Side-Chain Changes in a Minibinder for a WapI Family Immunity Protein

The target is a WapI family immunity protein from Pseudomonas rhodesiae, or possibly one domain of it.

Target sequence: MIRFCDFDKSFSLKVRGYEFADATEESDANWLDIEIIVAQECGDSWRQHGPYLQTFELNKLVSWLELISEAPKASRISFLEGELAFEYTNDSTLIVWLDFNFHPKGKEYDYSKNSEWSLVFLCSHSVLDGLVLGVRKIARNYPVR

The site is made of loops bearing acidic residues (including E19, D28, E81 and E83) among aromatic and aliphatic ones (including F20, W31, L80 and Y111). A 72-residue minibinder meets it with helices 1 and 3.

Starting binder sequence: MKNPLELHKQLSTAAKQVAKGKDKKEYIIEVLEEFAKLSKGKLSLKQIRYLEIILKYVKDEDIAKKVRKLLK

Co-folded model of the target and the binder:
Amino acid sequence: MIRFCDFDKSFSLKVRGYEFADATEESDANWLDIEIIVAQECGDSWRQHGPYLQTFELNKLVSWLELISEAPKASRISFLEGELAFEYTNDSTLIVWLDFNFHPKGKEYDYSKNSEWSLVFLCSHSVLDGLVLGVRKIARNYPVR
Amino acid sequence: MKNPLELHKQLSTAAKQVAKGKDKKEYIIEVLEEFAKLSKGKLSLKQIRYLEIILKYVKDEDIAKKVRKLLK
């Protein structure tokens, strides 16, 4: 599990398992059921999960964090399912972008009216190092098949 | 022809709209017809799962019939 945290809010991400545990074809074998938990002191808190990340994309996230840790530069990483994205800014913050089934509106989400929603976290060098180690650990537990 | 990533996104979006009760009939039918045209009859487990989500929640019988035909 990885966790973004500051004094008034947190975001956690973990992998629950492969979507299709017994799949043999690469296109089916590499989908992951991921879970997010958002906690806010002065706003809504929610938990949601779904098969919105691939093993390949988890590896891309590791590489993206490693690159930022070594040579900080504003950039965004996104994935095939649009529920989750991350952004690193020139102000040394990490933004978690949530959309669709991960959006705070939940069942009230409207594809024609709503757009992605964000949480912003301070991102020091120690935070980045911790995230790199955390995502590497998750990726080792869920290898490409 | 649309690439496989565009087909995935269209099917995923359609299933999510239907599951939340926000679907537009013409959009769902267009996605299913494009999918049927390009899939060549072989479905991945992920594609089957999205089609099953549509079938579970859809109220429109025309859409339901198209999904059942794809799942045969």

Every structure described here, and every gain, loss or neutral effect, is a computational estimate rather than a measurement. Each mutant is made from and compared with the parent sequence, meaning the best design so far. Changes are always in the binder.

Mutant 1. The change is S to T at position 12, in helix 1, where serine forms a hydrogen bond with target E81. The mutant is predicted to lose affinity. It has no reliably modelled binding arrangement, so its contacts are unknown. Threonine keeps the hydroxyl, but its added methyl group may crowd the site or misdirect the bond.

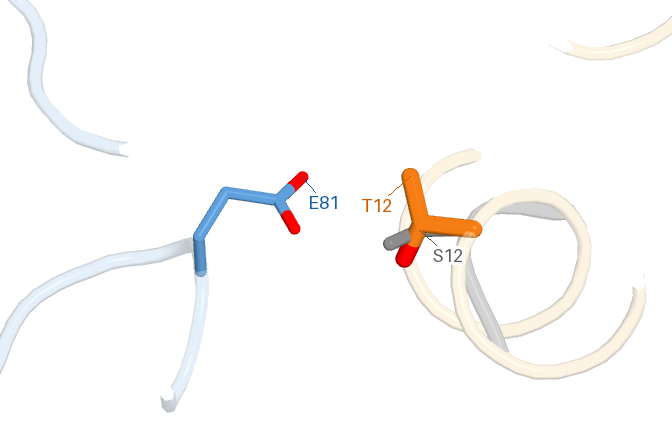
S to T at position 12 beside target E81, with the mutant laid onto the parent's pose and, as in all close-ups, the old side chain gray, the new one orange and target residues blue. Each close-up shows one of several predicted models, with close polar atoms joined by dashes; a bond that most other predictions lack is treated as absent in the text.

Mutant 2. The changes are K to N at position 16 and K to R at position 42. Binder K16, in helix 1, forms salt bridges with target E81 and E83 and lies against Y111, while loop residue K42 has no lasting contact. In the prediction, this mutant binds much worse, and its placement is uncertain. Short, neutral asparagine cannot form salt bridges, which is the likely cause, although neither change is tested alone.

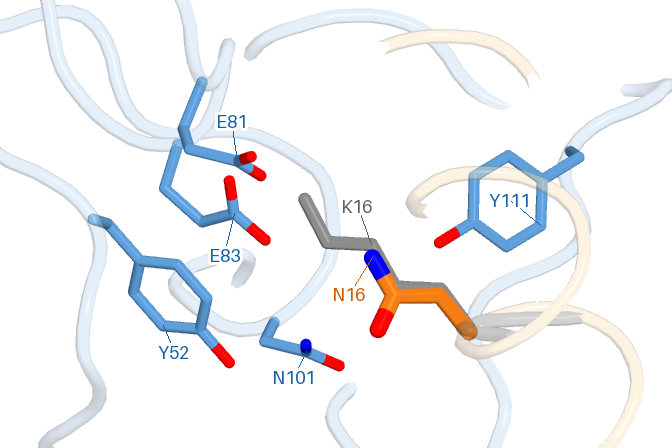
K to N at position 16, overlaid on the parent's pose, with target Y52, E81, E83, N101 and Y111.

Mutant 3. The changes are H to K at position 8 and S to R at position 44. Binder H8, in helix 1, rests against target W31 and L80 and hydrogen-bonds to E81; loop residue S44 only grazes target S27 and D28. With both in place, the modelled binder falls far short of the parent sequence. No dependable complex emerges. Flexible lysine may be a poor substitute for a flat ring, though the bulky arginine could also interfere.

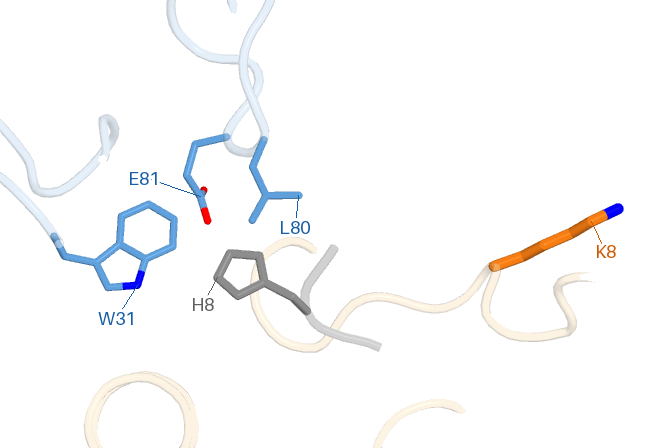
H to K at position 8, overlaid on the parent's pose, with target W31, L80 and E81.

Mutant 4. The change is Y to F at position 27, a helix 2 residue with no persistent target contact. The mutant is expected to gain affinity, and it becomes the parent sequence. Phenylalanine also stays clear of the target, so contacts do not explain the gain. Removing the hydroxyl may suit the binder's own packing.

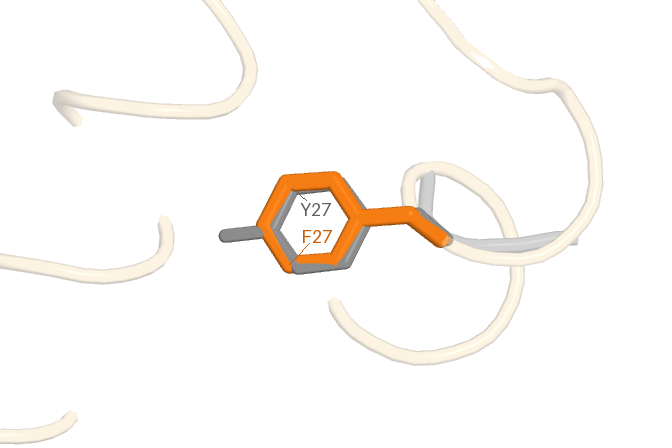
Y to F at position 27, with no target residue close enough to draw.

Mutant 5. The changes are H to L at position 8 and R to K at position 49. Binder H8 touches target W31, L80 and E81, while R49, in helix 3, lies against target E19 and F20 and forms a salt bridge with E19. The mutant is computed to bind far worse. Leucine keeps only the W31 contact, and lysine holds none steadily. The binder shifts: its L5 trades target L80 for F56, its K16 meets F100, its Q17 leaves Y111, and its K20 loses a hydrogen bond to N101. Leucine's lack of a polar group and lysine's shorter reach could both contribute.

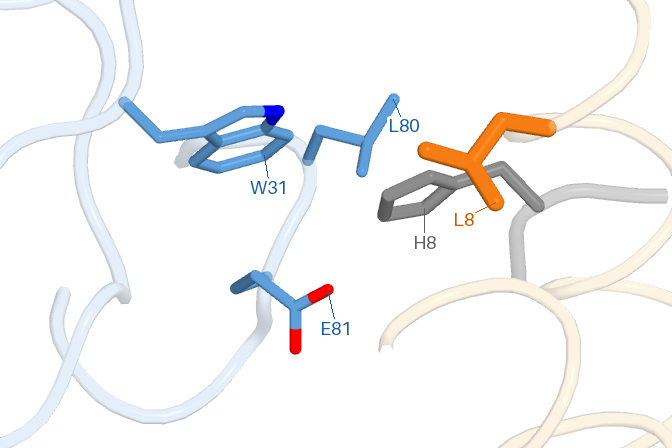
H to L at position 8, with target W31, L80 and E81.

Mutant 6. The changes are T to A at position 13 and K to D at position 24. Binder T13, in helix 1, sits against target Y111; loop residue K24 makes no regular contact. With these in place, the binder is predicted to outbind the parent sequence, and both are carried forward. Alanine still touches Y111, and aspartate stays off the target. Alanine's preference for helices may help, but the two effects cannot be separated.

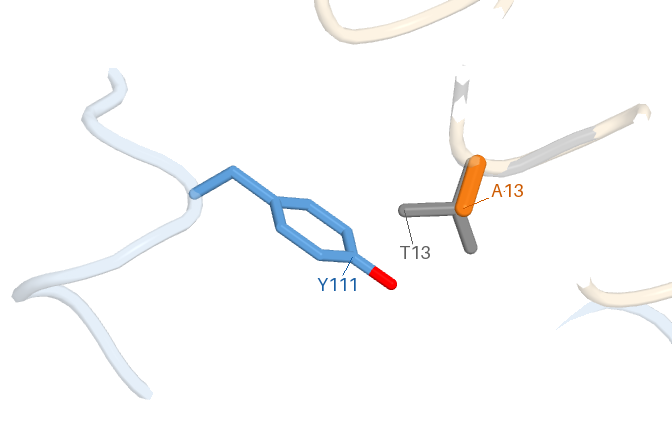
T to A at position 13, with target Y111.

Mutant 7. The changes are H to Y at position 8 and K to D at position 59. The histidine contacts target W31, L80 and E81, whereas the lysine, in a loop, has no stable partner there. A large loss of affinity is predicted, with no trustworthy binding geometry. Tyrosine may be too long for the space histidine fills, but this pair alone cannot show which change is responsible.

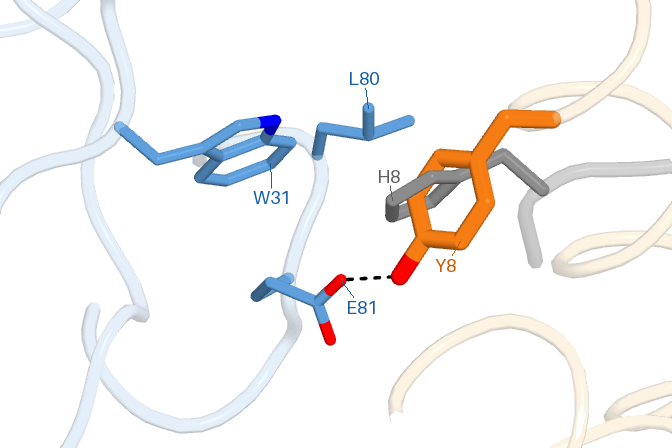
H to Y at position 8, with target W31, L80 and E81.

Mutant 8. The change is H to Y at position 8 alone, again replacing the ring that lies on target W31 and L80 and bonds to E81. This mutant binds much worse in the model and cannot be placed with confidence. Tyrosine is therefore sufficient for the loss, perhaps because its larger ring makes packing and hydrogen bonding harder to satisfy together.

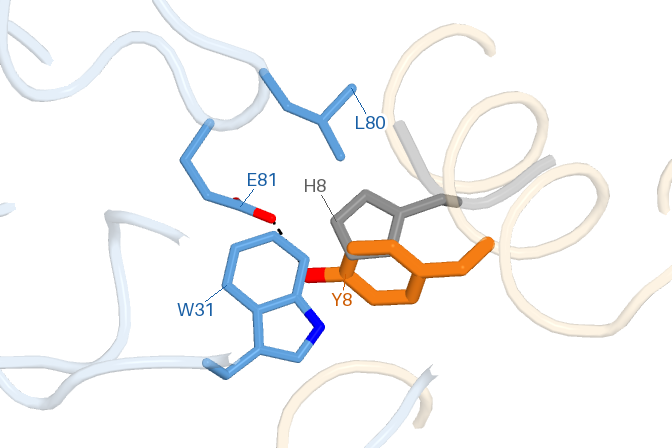
The single change H to Y at position 8, with target W31, L80 and E81.

Mutant 9. The changes are H to Y at position 8 and K to Q at position 9. Both original helix 1 residues touch target L80, and the histidine also meets W31 and E81. With the pair in place, the binder is expected to underperform the parent sequence by a wide margin. Its position is again unresolved, and glutamine offers no evident compensation for the tyrosine.

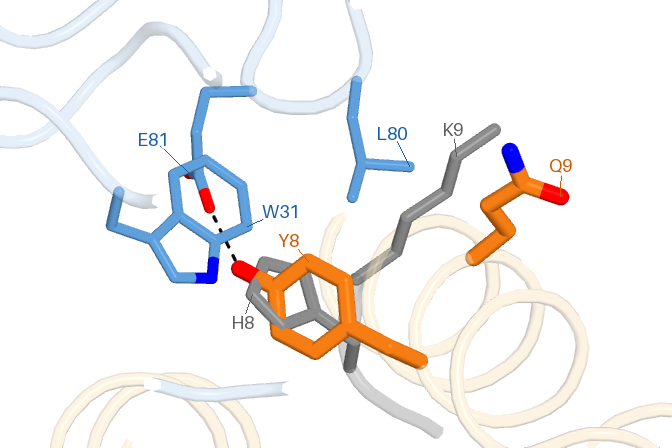
H to Y at position 8 and K to Q at position 9, with target W31, L80 and E81.

Mutant 10. The change is S to Y at position 12, replacing the serine that hydrogen-bonds to target E81. Predicted affinity drops sharply, and no convincing complex forms. Threonine and tyrosine both retain a hydroxyl, yet both fare poorly, the larger one more so. This suggests that there is room only for a small side chain.

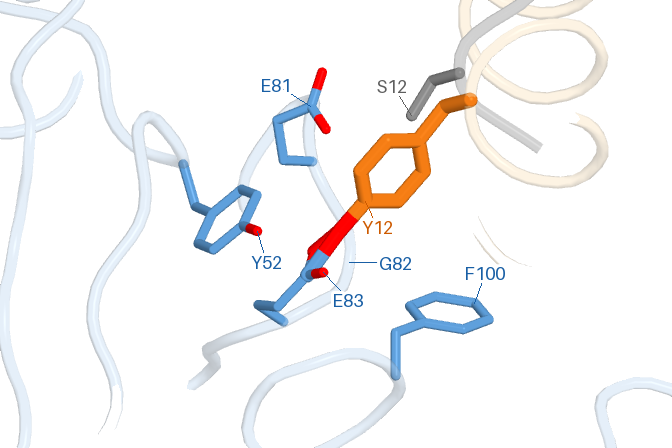
S to Y at position 12, with target Y52, E81, G82, E83 and F100.

Mutant 11. The change is K to Q at position 9, where lysine leans on target L80. The mutant is computed to bind worse. Glutamine keeps that contact, but binder A13 loses touch with target Y111. A small adjustment of helix 1 may be involved, though the contacts give no firm explanation.

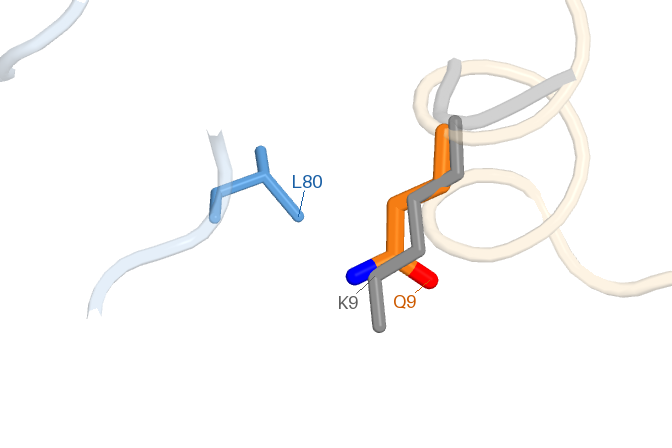
K to Q at position 9, with target L80.

Mutant 12. The changes are H to Y at position 8 and Y to N at position 57. Binder H8 engages target W31, L80 and E81, while Y57, in helix 3, has no sustained contact. With both in place, the modelled binder underperforms the parent sequence. Here the new tyrosine lies against all of histidine's partners and hydrogen-bonds to E81, but binder A13 loses target Y111. The loss is milder than in mutant 8, so asparagine, itself off the interface, may indirectly help accommodate the ring.

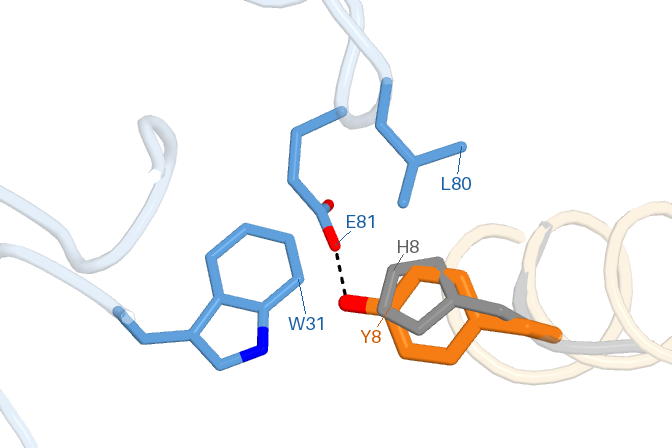
H to Y at position 8, with target W31, L80 and E81.

Mutant 13. The changes are K to Q at position 9 and Q to A at position 17, both in helix 1. Binder K9 touches target L80, and binder Q17 touches target Y111. The mutant is expected to lose a great deal of affinity, although both new residues keep those contacts. The greater loss than in mutant 11 points to the alanine, which presumably covers less of the Y111 ring than glutamine does.

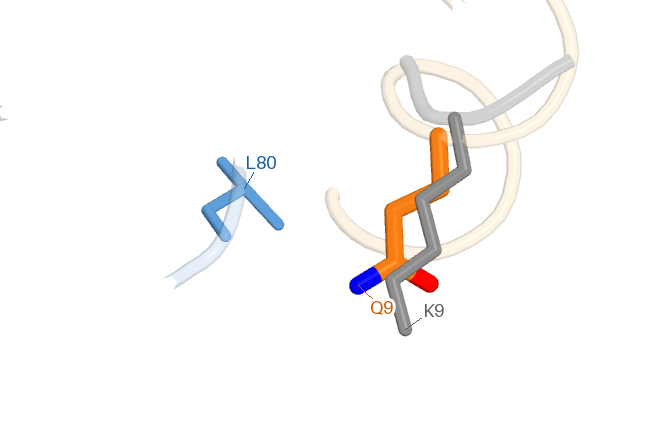
K to Q at position 9, with target L80.

Mutant 14. The changes are A to R at position 13 and K to E at position 46. Binder A13 touches target Y111. Binder K46, in helix 3, forms a salt bridge with target E19, lies against F20 and W31, and hydrogen-bonds to the P51 backbone; its own backbone bonds to D28. The mutant is predicted to bind far worse and has no credible placement. Charge reversal beside E19 is a likely cause, although arginine may also crowd Y111.

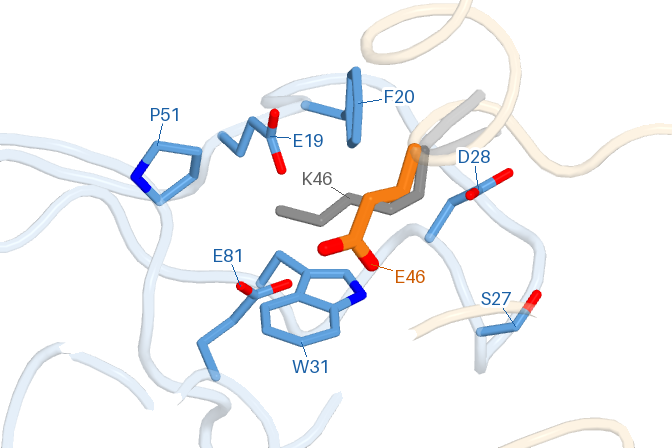
K to E at position 46, overlaid on the parent's pose, with target E19, F20, S27, D28, W31, P51 and E81.

Mutant 15. The changes are D to Y at position 23 and S to T at position 44, both in loops. The aspartate has no consistent target contact, and the serine just brushes target S27 and D28. With these in place, the binder outbinds the parent sequence in the prediction and replaces it. Tyrosine remains off the target, and threonine remains marginal. Binder K16 regains its packing against target Y111, while binder A13 loses its own. The benefit appears indirect and cannot be assigned to either change.

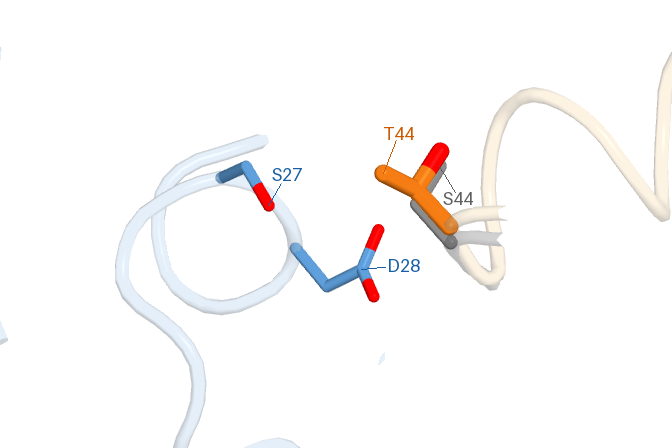
S to T at position 44, with target S27 and D28.

Mutant 16. The changes are E to R at position 30, in helix 2, and K to T at position 40, in a loop. Neither original residue maintains a target contact. The mutant is expected to keep roughly the affinity of the parent sequence, which is retained. Both replacements also stay away from the target, probably explaining the tolerance.

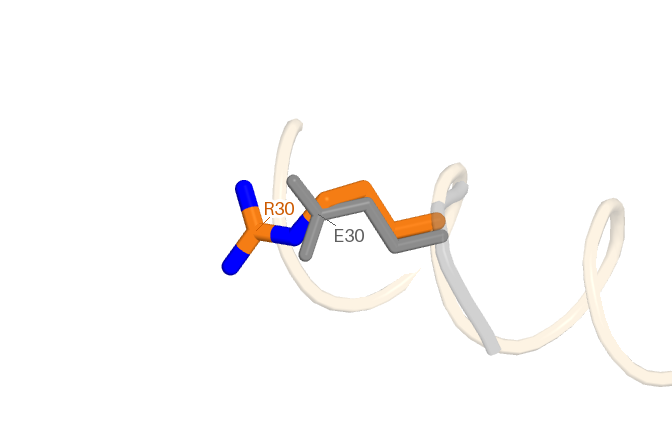
E to R at position 30, with no target residue near enough to draw.

Mutant 17. The change is K to Q at position 9, now in the newer parent sequence, where lysine still rests on target L80. The mutant is computed to bind about as well and is not adopted. Glutamine preserves the packing and adds a hydrogen bond to the L80 backbone, which may offset the cost seen in mutant 11. The same change can thus behave differently in different backgrounds.

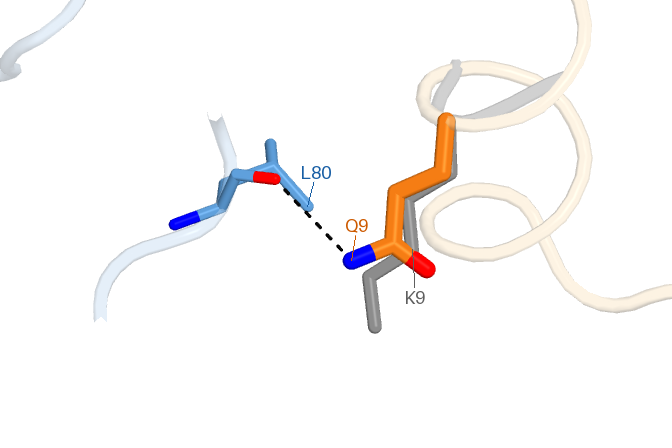
K to Q at position 9 in the newer parent sequence, with target L80.

The best design overall is mutant 15, which carries T to A at position 13, D to Y at 23, K to D at 24, Y to F at 27 and S to T at 44. It is confidently modelled and predicted to bind far better than the starting design.

Final binder sequence: MKNPLELHKQLSAAAKQVAKGKYDKEFIIEVLEEFAKLSKGKLTLKQIRYLEIILKYVKDEDIAKKVRKLLK

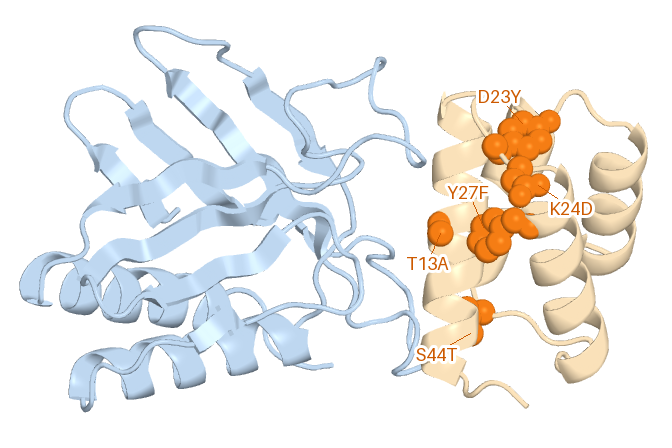
The whole final complex, with the target pale blue, the binder pale orange and side chains that differ from the start as orange spheres.

The predictions favor a binder that pairs this target's glutamates with positive charges and hydrogen-bond donors while covering the neighboring hydrophobic side chains. On helix 1, they favor histidine at position 8 for target W31, L80 and E81, a small serine at 12 for E81, lysine at 16 for E81, E83, Y52 and Y111, and glutamine at 17 for Y111. Position 9 lies on target L80 and takes lysine or, in the final background, glutamine. On helix 3, they favor keeping lysine at 46 and arginine at 49 against target E19 and F20, although that evidence comes from paired changes. Binder L5, K20, K22, L45 and Y50 complete the modelled interface but are untested.

The predictions argue against replacing binder H8, enlarging S12, shortening K16 or Q17, or putting a negative charge at position 46. The favored designs preserve these central contacts and differ only at the edge of the interface or away from it.